# Nanobody replacements against an archaeal uL15/eL18 domain protein

The target is an archaeal large ribosomal subunit protein uL15/eL18 domain-containing protein.

Target sequence: MSTREKRGFTPPKRREYTIMNIGRINLFLKEGSLTPPKEEGKWVIHPKELDVDKVLGAGRVDEEIKLVVSPKTKVSKKAEEKIKDAGGSISRIEGKSASSQ

Starting nanobody, numbered sequentially along the chain: QVQLQESGGGLVQAGGSLRLSCAASGSVSSLDEMTWYRQAPGKQREWVATMLSSGLTFYASSVEGRFTLSRDNAKNTVYLQMNSLKPEDTAVYYCNLFDDDDDYWGQGTQVTVSS

Predicted starting complex, target first:
Amino acid sequence: MSTREKRGFTPPKRREYTIMNIGRINLFLKEGSLTPPKEEGKWVIHPKELDVDKVLGAGRVDEEIKLVVSPKTKVSKKAEEKIKDAGGSISRIEGKSASSQ
Amino acid sequence: QVQLQESGGGLVQAGGSLRLSCAASGSVSSLDEMTWYRQAPGKQREWVATMLSSGLTFYASSVEGRFTLSRDNAKNTVYLQMNSLKPEDTAVYYCNLFDDDDDYWGQGTQVTVSS
Repeated sequence: MSTREKRGFTPPKRREYTIMNIGRINLFLKEGSLTPPKEEGKWVIHPKELDVDKVLGAGRVDEEIKLVVSPKTKVSKKAEEKIKDAGGSISRIEGKSASSQ
Repeated sequence: QVQLQESGGGLVQAGGSLRLSCAASGSVSSLDEMTWYRQAPGKQREWVATMLSSGLTFYASSVEGRFTLSRDNAKNTVYLQMNSLKPEDTAVYYCNLFDDDDDYWGQGTQVTVSS
């Protein structure tokens, strides 16, 4: 007869990243799935409010978007280029997490 | 490199159902964002549905309530369950995966809904 020594460890909870491509943000604006405020003719998008950790650059951008990013939010170089090419801008909120860069 | 393969398309009567699959293979780091698009002849490619890494889903208004996304992370596969199909759902359905700034597309699977 044998007795099991240990049974069933619960693994630690894992964090998940949420990404969204700028072209899909653009499309959701057109579809009305996102209805953020406009400032100076630009849609004001806060990725943190969408629970988005990274904004990637795939897809078409033809809306003028002001992307307001927190210090922990990442934006790919391609996303920045497409936003600016369409007449938008990126505004970075100053914070402690970016000081070591 | 990532490769995407759609399957599950076919001919179905209006009111019927189909389940599409999009399997990712190669150097896939995650299924952070898998998206379905469709394109009918003579029309622009149209967004259908997106699943974020968190499991949150977004749907085009034309399909909301009829289509449902799900995934099997062990198989690197996302499914699109299409119910209550209508003739206007007839299109080639494409899946799209972004891995960092690179986008990957499948070759598409034809869905034809007859009245």

All structures and binding outcomes here are computer predictions rather than measurements.

## Mutant 1: D103E

Problem: Is predicted binding to the target enhanced by D103E, in the binder's CDR3?

Solution: Yes, enhanced, and this mutant becomes the template, the best design so far on which further replacements are made. Neither aspartate nor the longer glutamate touches the target steadily, so direct contacts do not explain the gain.

The binder does shift: its Ser54, Leu56 and Phe58 now meet target Asp51, Leu50 and Ser33, respectively. Binder Glu33 loses a hydrogen bond to target Asn21, while binder Asn96 and Phe98 let go of target Arg24.

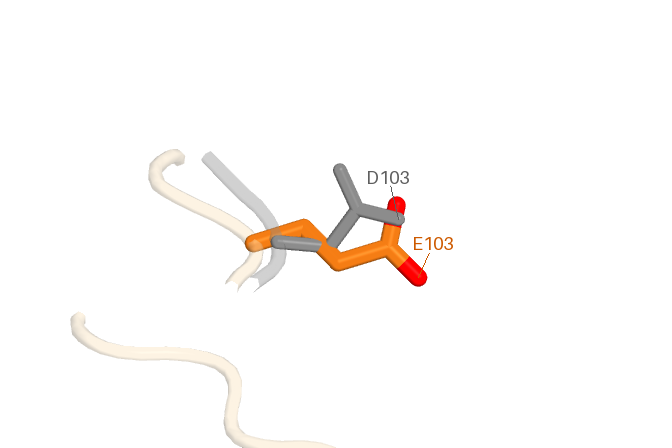
D103E, with the old binder overlaid on the new pose, the old side chain gray and the new orange; target residues, blue in other close-ups, are too distant to appear. Throughout, dashed lines are the polar contacts of just the one model drawn; the description keeps to bonds found in a majority of the models.

## Mutant 2: S54T

Problem: Should S54T, in CDR2, go into affinity maturation?

Solution: No; it is predicted to undermine binding. Binder Ser54 rests against target Asp51. Threonine keeps that contact and also reaches target Thr18, but binder Phe58 and Asp100 part from target Ser33 and Tyr17, respectively. Accommodating the extra methyl group may cost more elsewhere than it gains locally.

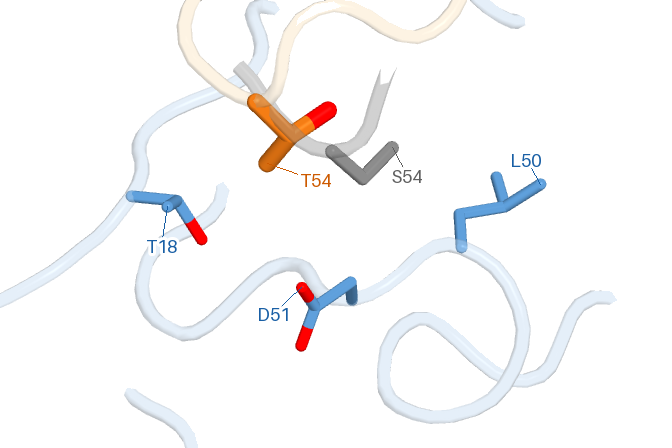
S54T beside target Thr18, Leu50 and Asp51.

## Mutant 3: F58Y+Y59F

Problem: Does F58Y+Y59F, in CDR2, reduce the binder's predicted affinity?

Solution: Yes, computed affinity decreases. In the template, Phe58 lies against target Phe28, Ser33 and Leu34, and the backbone of binder Tyr59 hydrogen-bonds to that serine. The pair moves a hydroxyl from one ring to its neighbor. The mutant cannot be placed reliably on the target, and neither replacement can be blamed alone.

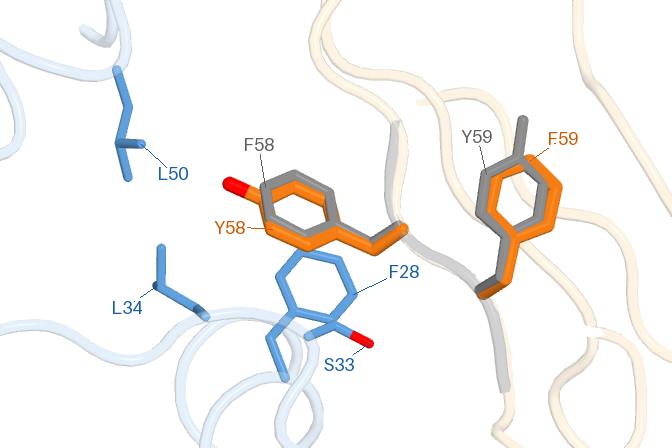
F58Y+Y59F overlaid on the earlier pose, with target Phe28, Ser33, Leu34 and Leu50.

## Mutant 4: S53H

Problem: Does S53H, in CDR2, show enhanced predicted affinity over the template?

Solution: Yes, greatly enhanced in the model, and it becomes the template. Binder Ser53 only grazes target Thr18, whereas histidine settles against it. The larger ring plausibly fills space that serine leaves empty. Elsewhere, binder Asn96 regains its hydrogen bond to target Arg24, although binder Asp100 loses a salt bridge to target Lys54.

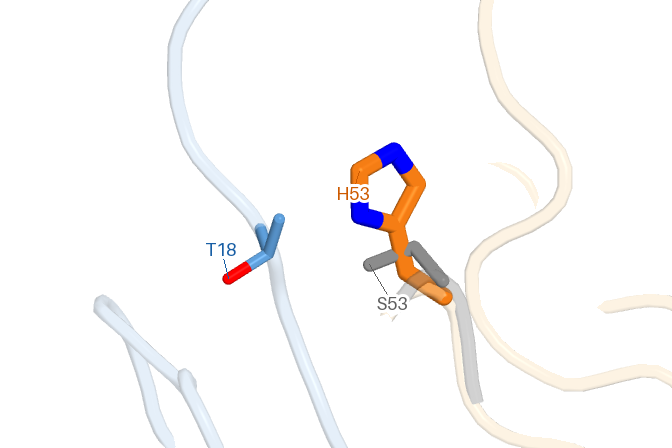
S53H beside target Thr18.

## Mutant 5: D101E

Problem: Is modelled binding enhanced by D101E, in CDR3?

Solution: Yes, enhanced, and the replacement joins the template. Binder Asp101 just brushes target Leu56, and glutamate lightly touches both that leucine and target Lys54. The extra methylene may bring the negative charge nearer the lysine. Binder Glu33 also recovers its lost hydrogen bond to target Asn21, so the benefit may be partly indirect.

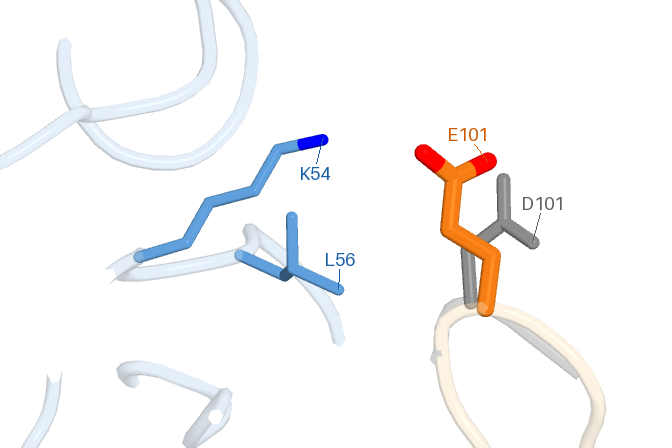
D101E with target Lys54 and Leu56.

## Mutant 6: L52D

Problem: Does L52D, in CDR2, belong in affinity maturation?

Solution: No; it is expected to undermine binding severely. Binder Leu52 sits against target Met20, a pairing of two nonpolar side chains. The aspartate mutant yields no dependable pose. A likely reason is that a short, charged side chain gives up this hydrophobic contact and is costly to withdraw from water beside methionine.

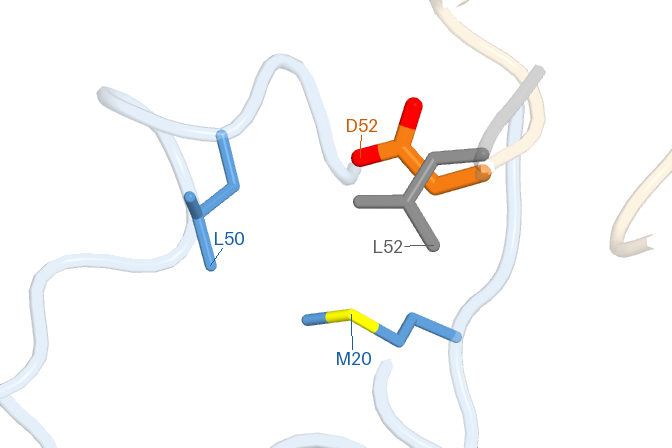
L52D overlaid on the earlier pose, with target Met20 and Leu50.

## Mutant 7: T35E

Problem: Does T35E, in CDR1, reduce computed affinity?

Solution: Yes, predicted affinity falls sharply. Binder Thr35 both touches and hydrogen-bonds to target Arg24. Glutamate might seem a natural partner for arginine, yet no trustworthy arrangement of the complex emerges. The site may have room only for a compact side chain, however attractive the opposite charge.

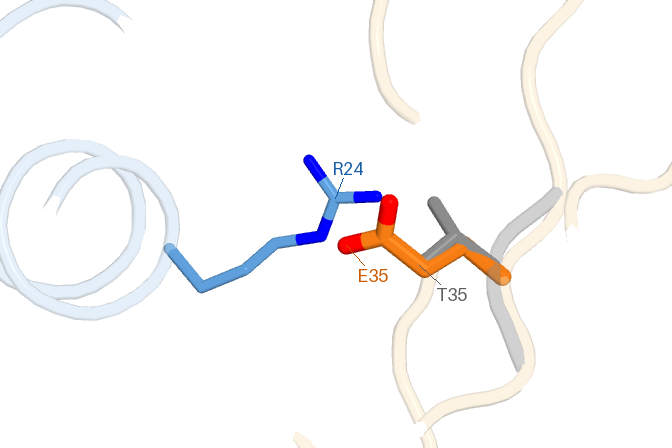
T35E overlaid on the earlier pose, with target Arg24.

## Mutant 8: D32T+F98E

Problem: Does D32T+F98E, spanning CDR1 and CDR3, show higher predicted affinity than the template?

Solution: No, it is diminished. Binder Asp32 forms a salt bridge with target Arg15 and leans on Ile19; threonine keeps only a faint touch on the isoleucine. Binder Phe98 lies against target Asn21 and Ala58, whereas glutamate hydrogen-bonds to Asn21 and pairs with Arg24.

Meanwhile, binder Glu33 loses its contact with target Met20 and its hydrogen bonds to Asn21. The two glutamates may compete for partners, though the effects of the replacements cannot be separated.

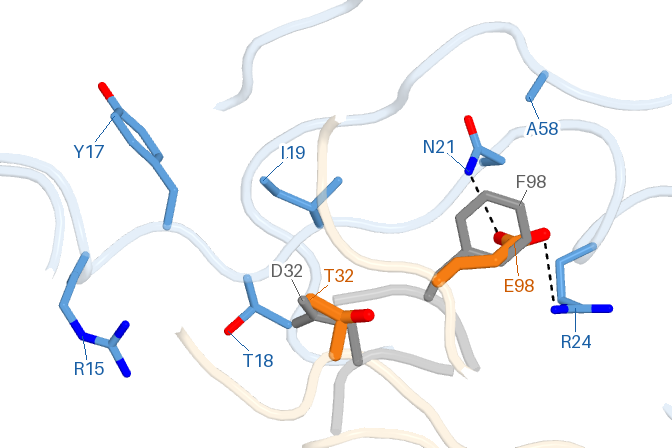
D32T+F98E among target residues including Arg15, Ile19, Asn21, Arg24 and Ala58.

## Mutant 9: T50Y

Problem: Is predicted binding enhanced by T50Y, in CDR2?

Solution: No, it is greatly diminished. Binder Thr50 touches target Phe28, and tyrosine additionally reaches Met20 and Arg24. Binder Trp47 gains a hydrogen bond to target Glu31, and binder Leu52 and Ser54 meet target Thr18.

However, target Arg24 loses its salt bridge to binder Glu33 and its packing with both Glu33 and Thr35. The bulky ring seems to disturb the arginine's surroundings, and the added contacts do not compensate.

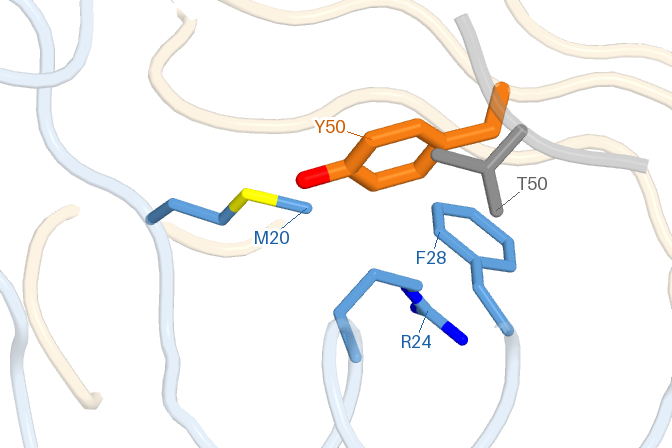
T50Y with target Met20, Arg24 and Phe28.

## Mutant 10: T50I+Y59L

Problem: Should T50I+Y59L, in CDR2, be taken into affinity maturation?

Solution: No; computed binding suffers badly. The template's Thr50 contacts target Phe28, and its Tyr59 backbone bonds to target Ser33. Isoleucine could in principle suit an aromatic neighbor, and leucine retains the backbone groups. With no reliable pose for the mutant, the contacts leave this loss unexplained.

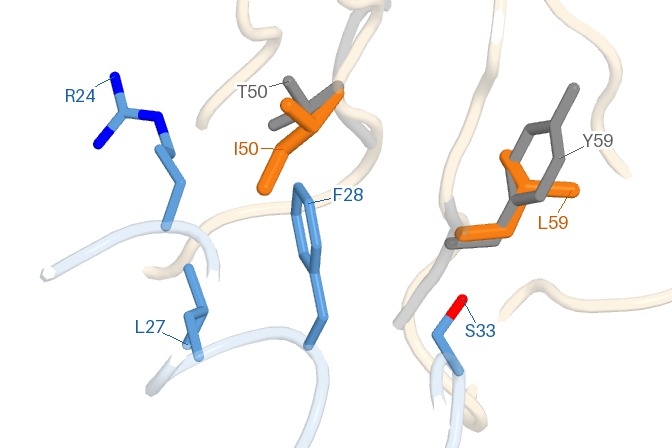
T50I+Y59L overlaid on the earlier pose, with target Arg24, Leu27, Phe28 and Ser33.

## Mutant 11: H53Q+F98V

Problem: Does H53Q+F98V, spanning CDR2 and CDR3, lower predicted affinity?

Solution: Yes, modelled affinity drops steeply. Glutamine preserves the contact of binder His53 with target Thr18. Valine only skims target Asn21 and Arg24, where binder Phe98 rests on Asn21 and Ala58, and binder Glu33 leaves target Met20. Losing the phenyl ring is a plausible cause, but H53Q may contribute.

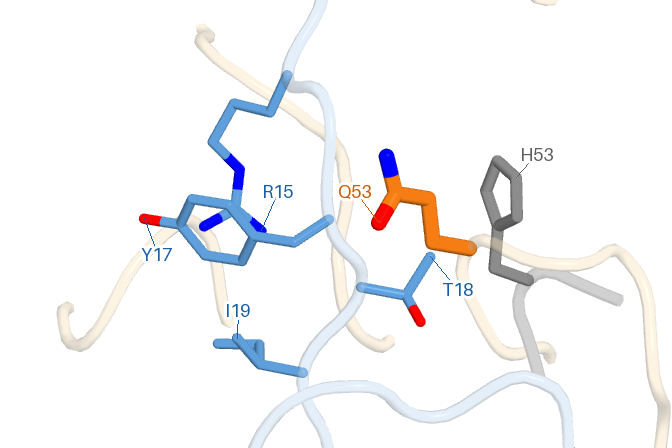
H53Q with target Arg15, Tyr17, Thr18 and Ile19.

## Mutant 12: F58Y+D99Y

Problem: Does F58Y+D99Y, spanning CDR2 and CDR3, show enhanced computed affinity over the template?

Solution: Yes, enhanced, and both replacements are carried forward. Locally, each loses something. Binder Tyr58 keeps target Phe28 but not Ser33 or Leu34. Binder Tyr99 gives up the aspartate's salt bridge to target Arg15 and finds no lasting partner.

The binder repositions, however. Its His53 now lies against target Ile19 and hydrogen-bonds to that residue's backbone, and its Phe98 reaches target Gly23. Target Arg24 loses its salt bridge with binder Glu33 and its packing with Thr35, and binder Ser54 leaves target Asp51. The gain may come from the new seating, and neither replacement earns the credit alone.

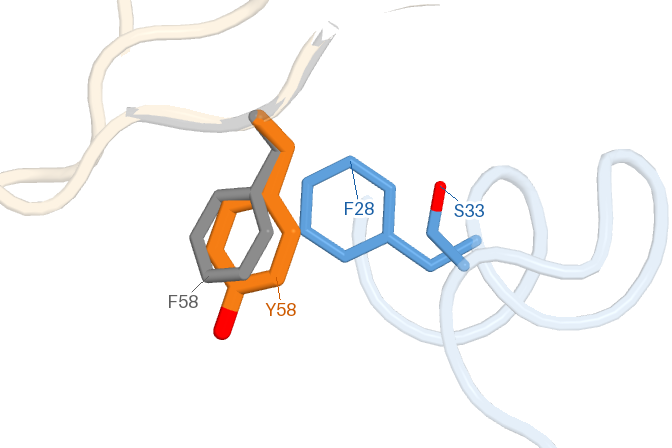
F58Y, with the old binder overlaid on the new pose, beside target Phe28 and Ser33.

## Mutant 13: E33R+E101K

Problem: Is modelled binding enhanced by E33R+E101K, spanning CDR1 and CDR3?

Solution: No, it is severely diminished. Binder Glu33 fits against target Met20, Asn21 and Arg24, hydrogen-bonding to the asparagine's backbone and side chain. In the current template, Glu101 rests on target Leu56 and Lys78, hydrogen-bonds to Ser76 and the Gly57 backbone, and bonds through its own backbone to Lys78.

Reversing both charges leaves no credible pose, possibly because the hydrogen-bond acceptors disappear and target Arg24 and Lys78 repel the new side chains.

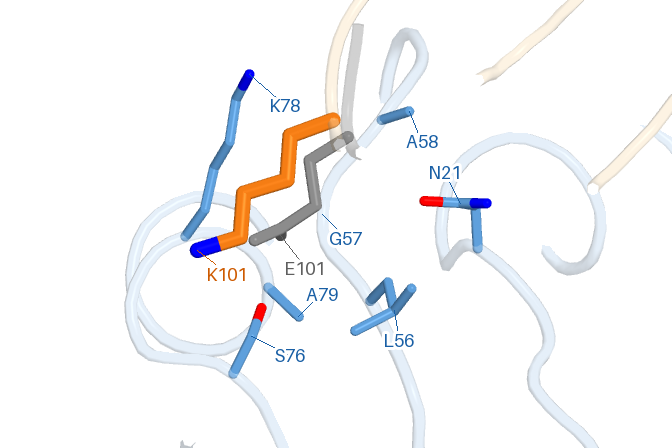
E101K overlaid on the earlier pose, with target residues including Leu56, Gly57, Ser76 and Lys78.

## Mutant 14: E33T

Problem: Should E33T, in CDR1, enter affinity maturation?

Solution: No; it is predicted to weaken binding greatly. The mutant's position on the target is uncertain. Threonine can form hydrogen bonds, but it is neutral, branched and probably too short to reproduce those between binder Glu33 and target Asn21.

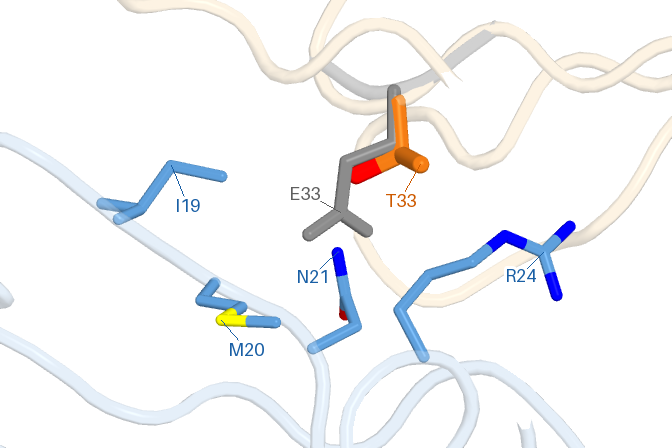
E33T overlaid on the earlier pose, with target Ile19, Met20, Asn21 and Arg24.

## Mutant 15: E101W

Problem: Does E101W, in CDR3, reduce expected affinity?

Solution: Yes, predicted affinity decreases greatly, and no pose is dependable. Tryptophan offers more nonpolar surface, but lacks the carboxylate with which binder Glu101 engages target Gly57 and Ser76. This polar site beside target Lys78 appears to prefer a slender acid to a bulky ring.

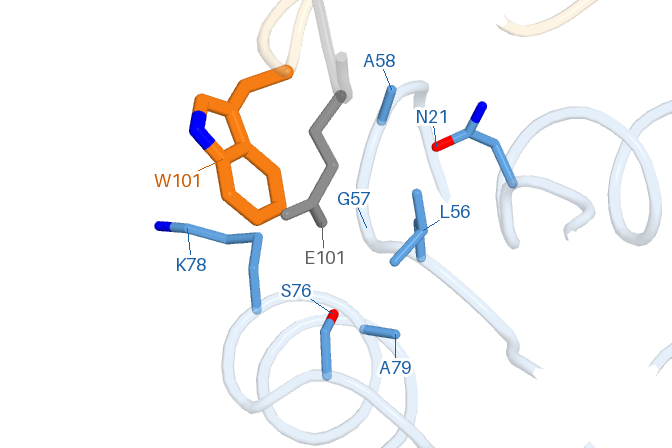
E101W among target residues including Leu56, Gly57, Ser76 and Lys78.

## Mutant 16: E33G

Problem: Does E33G show enhanced predicted affinity over the template?

Solution: No, it is much diminished. Glycine removes the side chain that binder Glu33 lays against target Met20, Asn21 and Arg24, and it may also loosen CDR1. No convincing complex results, which suggests that the glutamate actively holds this part of the interface together.

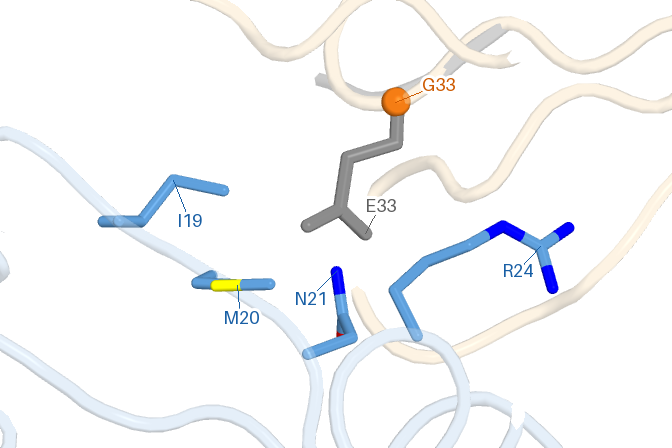
E33G overlaid on the earlier pose, with target Ile19, Met20, Asn21 and Arg24.

## Mutant 17: F98L

Problem: Is computed binding enhanced by F98L, in CDR3?

Solution: No, diminished. Binder Phe98 covers target Asn21, Gly23, Arg24, Ala58 and Gly59. Leucine misses the glycines while keeping the rest. Glycines leave the backbone exposed, and a flat ring probably fits that surface better than a branched aliphatic side chain.

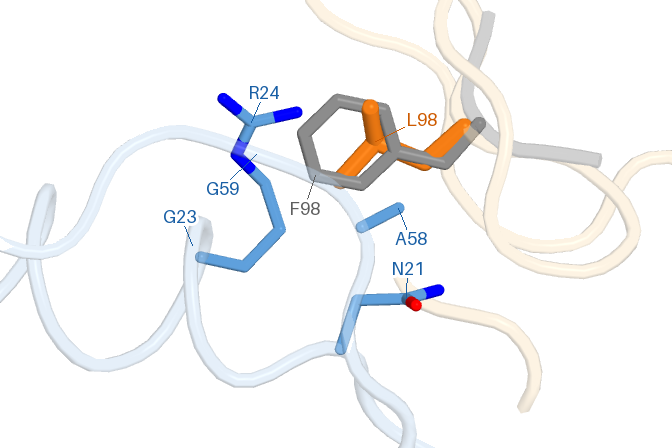
F98L with target Asn21, Gly23, Arg24, Ala58 and Gly59.

## Mutant 18: E33Y

Problem: Is E33Y worth including in affinity maturation?

Solution: No; binding is predicted to be far weaker. The mutant cannot be positioned with confidence. Tyrosine has reach and a hydroxyl, but its rigid, neutral ring probably cannot mimic binder Glu33 between target Asn21 and Arg24. Together with the smaller replacements, this points to a need for glutamate's particular shape and chemistry.

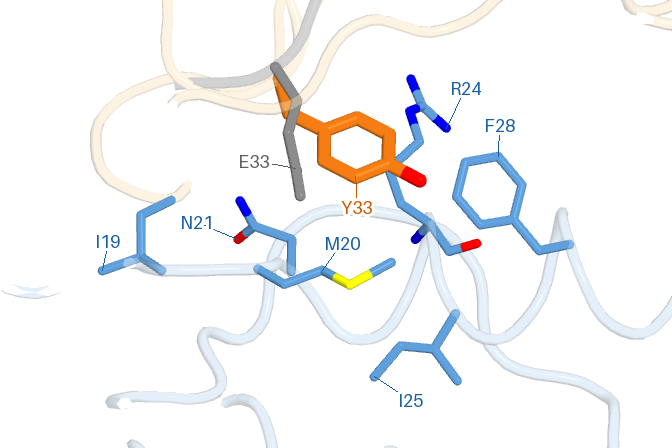
E33Y overlaid on the earlier pose, with target residues including Met20, Asn21, Arg24 and Phe28.

## Mutant 19: Y58M

Problem: Does Y58M, in CDR2, reduce predicted affinity?

Solution: No, computed affinity seems steady, and the template keeps Tyr58. Methionine lies against target Phe28 as tyrosine does. In this pose, nonpolar contact appears sufficient, with little need for the ring or its hydroxyl.

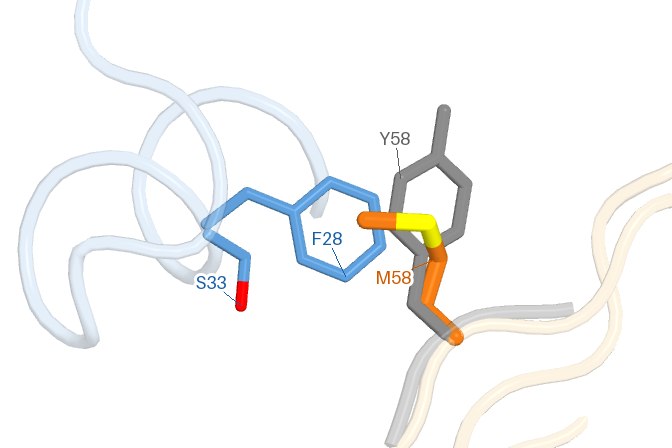
Y58M with target Phe28 and Ser33.

## What this target wants from a binder

The best design overall is mutant 12, which carries S53H+F58Y+D99Y+D101E+D103E. It is predicted to bind far better than the starting nanobody, and its interface is modelled with confidence.

Final sequence: QVQLQESGGGLVQAGGSLRLSCAASGSVSSLDEMTWYRQAPGKQREWVATMLHSGLTYYASSVEGRFTLSRDNAKNTVYLQMNSLKPEDTAVYYCNLFYDEDEYWGQGTQVTVSS

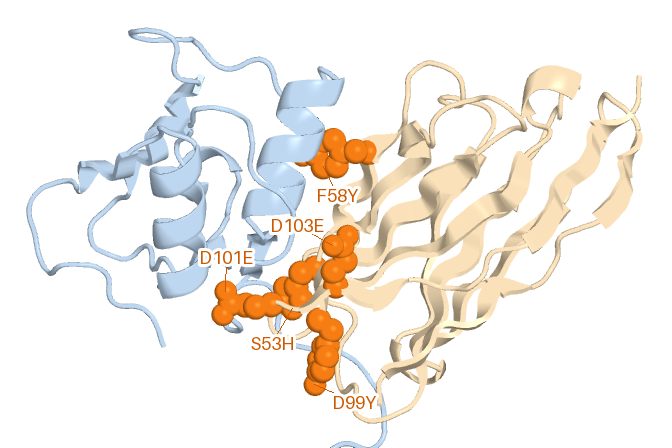
The final complex, with the target pale blue, the binder pale orange and side chains that differ from the start as orange spheres.

The predictions favor a polar center around target Asn21 and Arg24. Binder Glu33 hydrogen-bonds to the asparagine, while binder Thr35, Tyr37 and Asn96 bond to the arginine. Beside them, the flat ring of binder Phe98 covers target Gly23, Ala58 and Gly59.

They also favor nonpolar cover for target Met20, Leu27 and Phe28, supplied by the binder's framework Trp47, compact Thr50, Leu52 and Tyr58, where methionine serves about equally well. Binder Asp32 and His53 meet target Ile19, with the histidine bonding to its backbone. Acids suit the region around target Lys78: binder Glu101 reaches target Gly57 and Ser76, and binder Asp102 forms a salt bridge with the lysine. Binder Tyr99 and Glu103 make no steady contact, so any benefit from them is presumably indirect.

The predictions argue against replacing binder Glu33, putting glutamate at position 35 or aspartate at 52, placing a bulky ring at 50 or 101, and shrinking Phe98. Added contacts seem to be a poor trade unless the polar center stays engaged.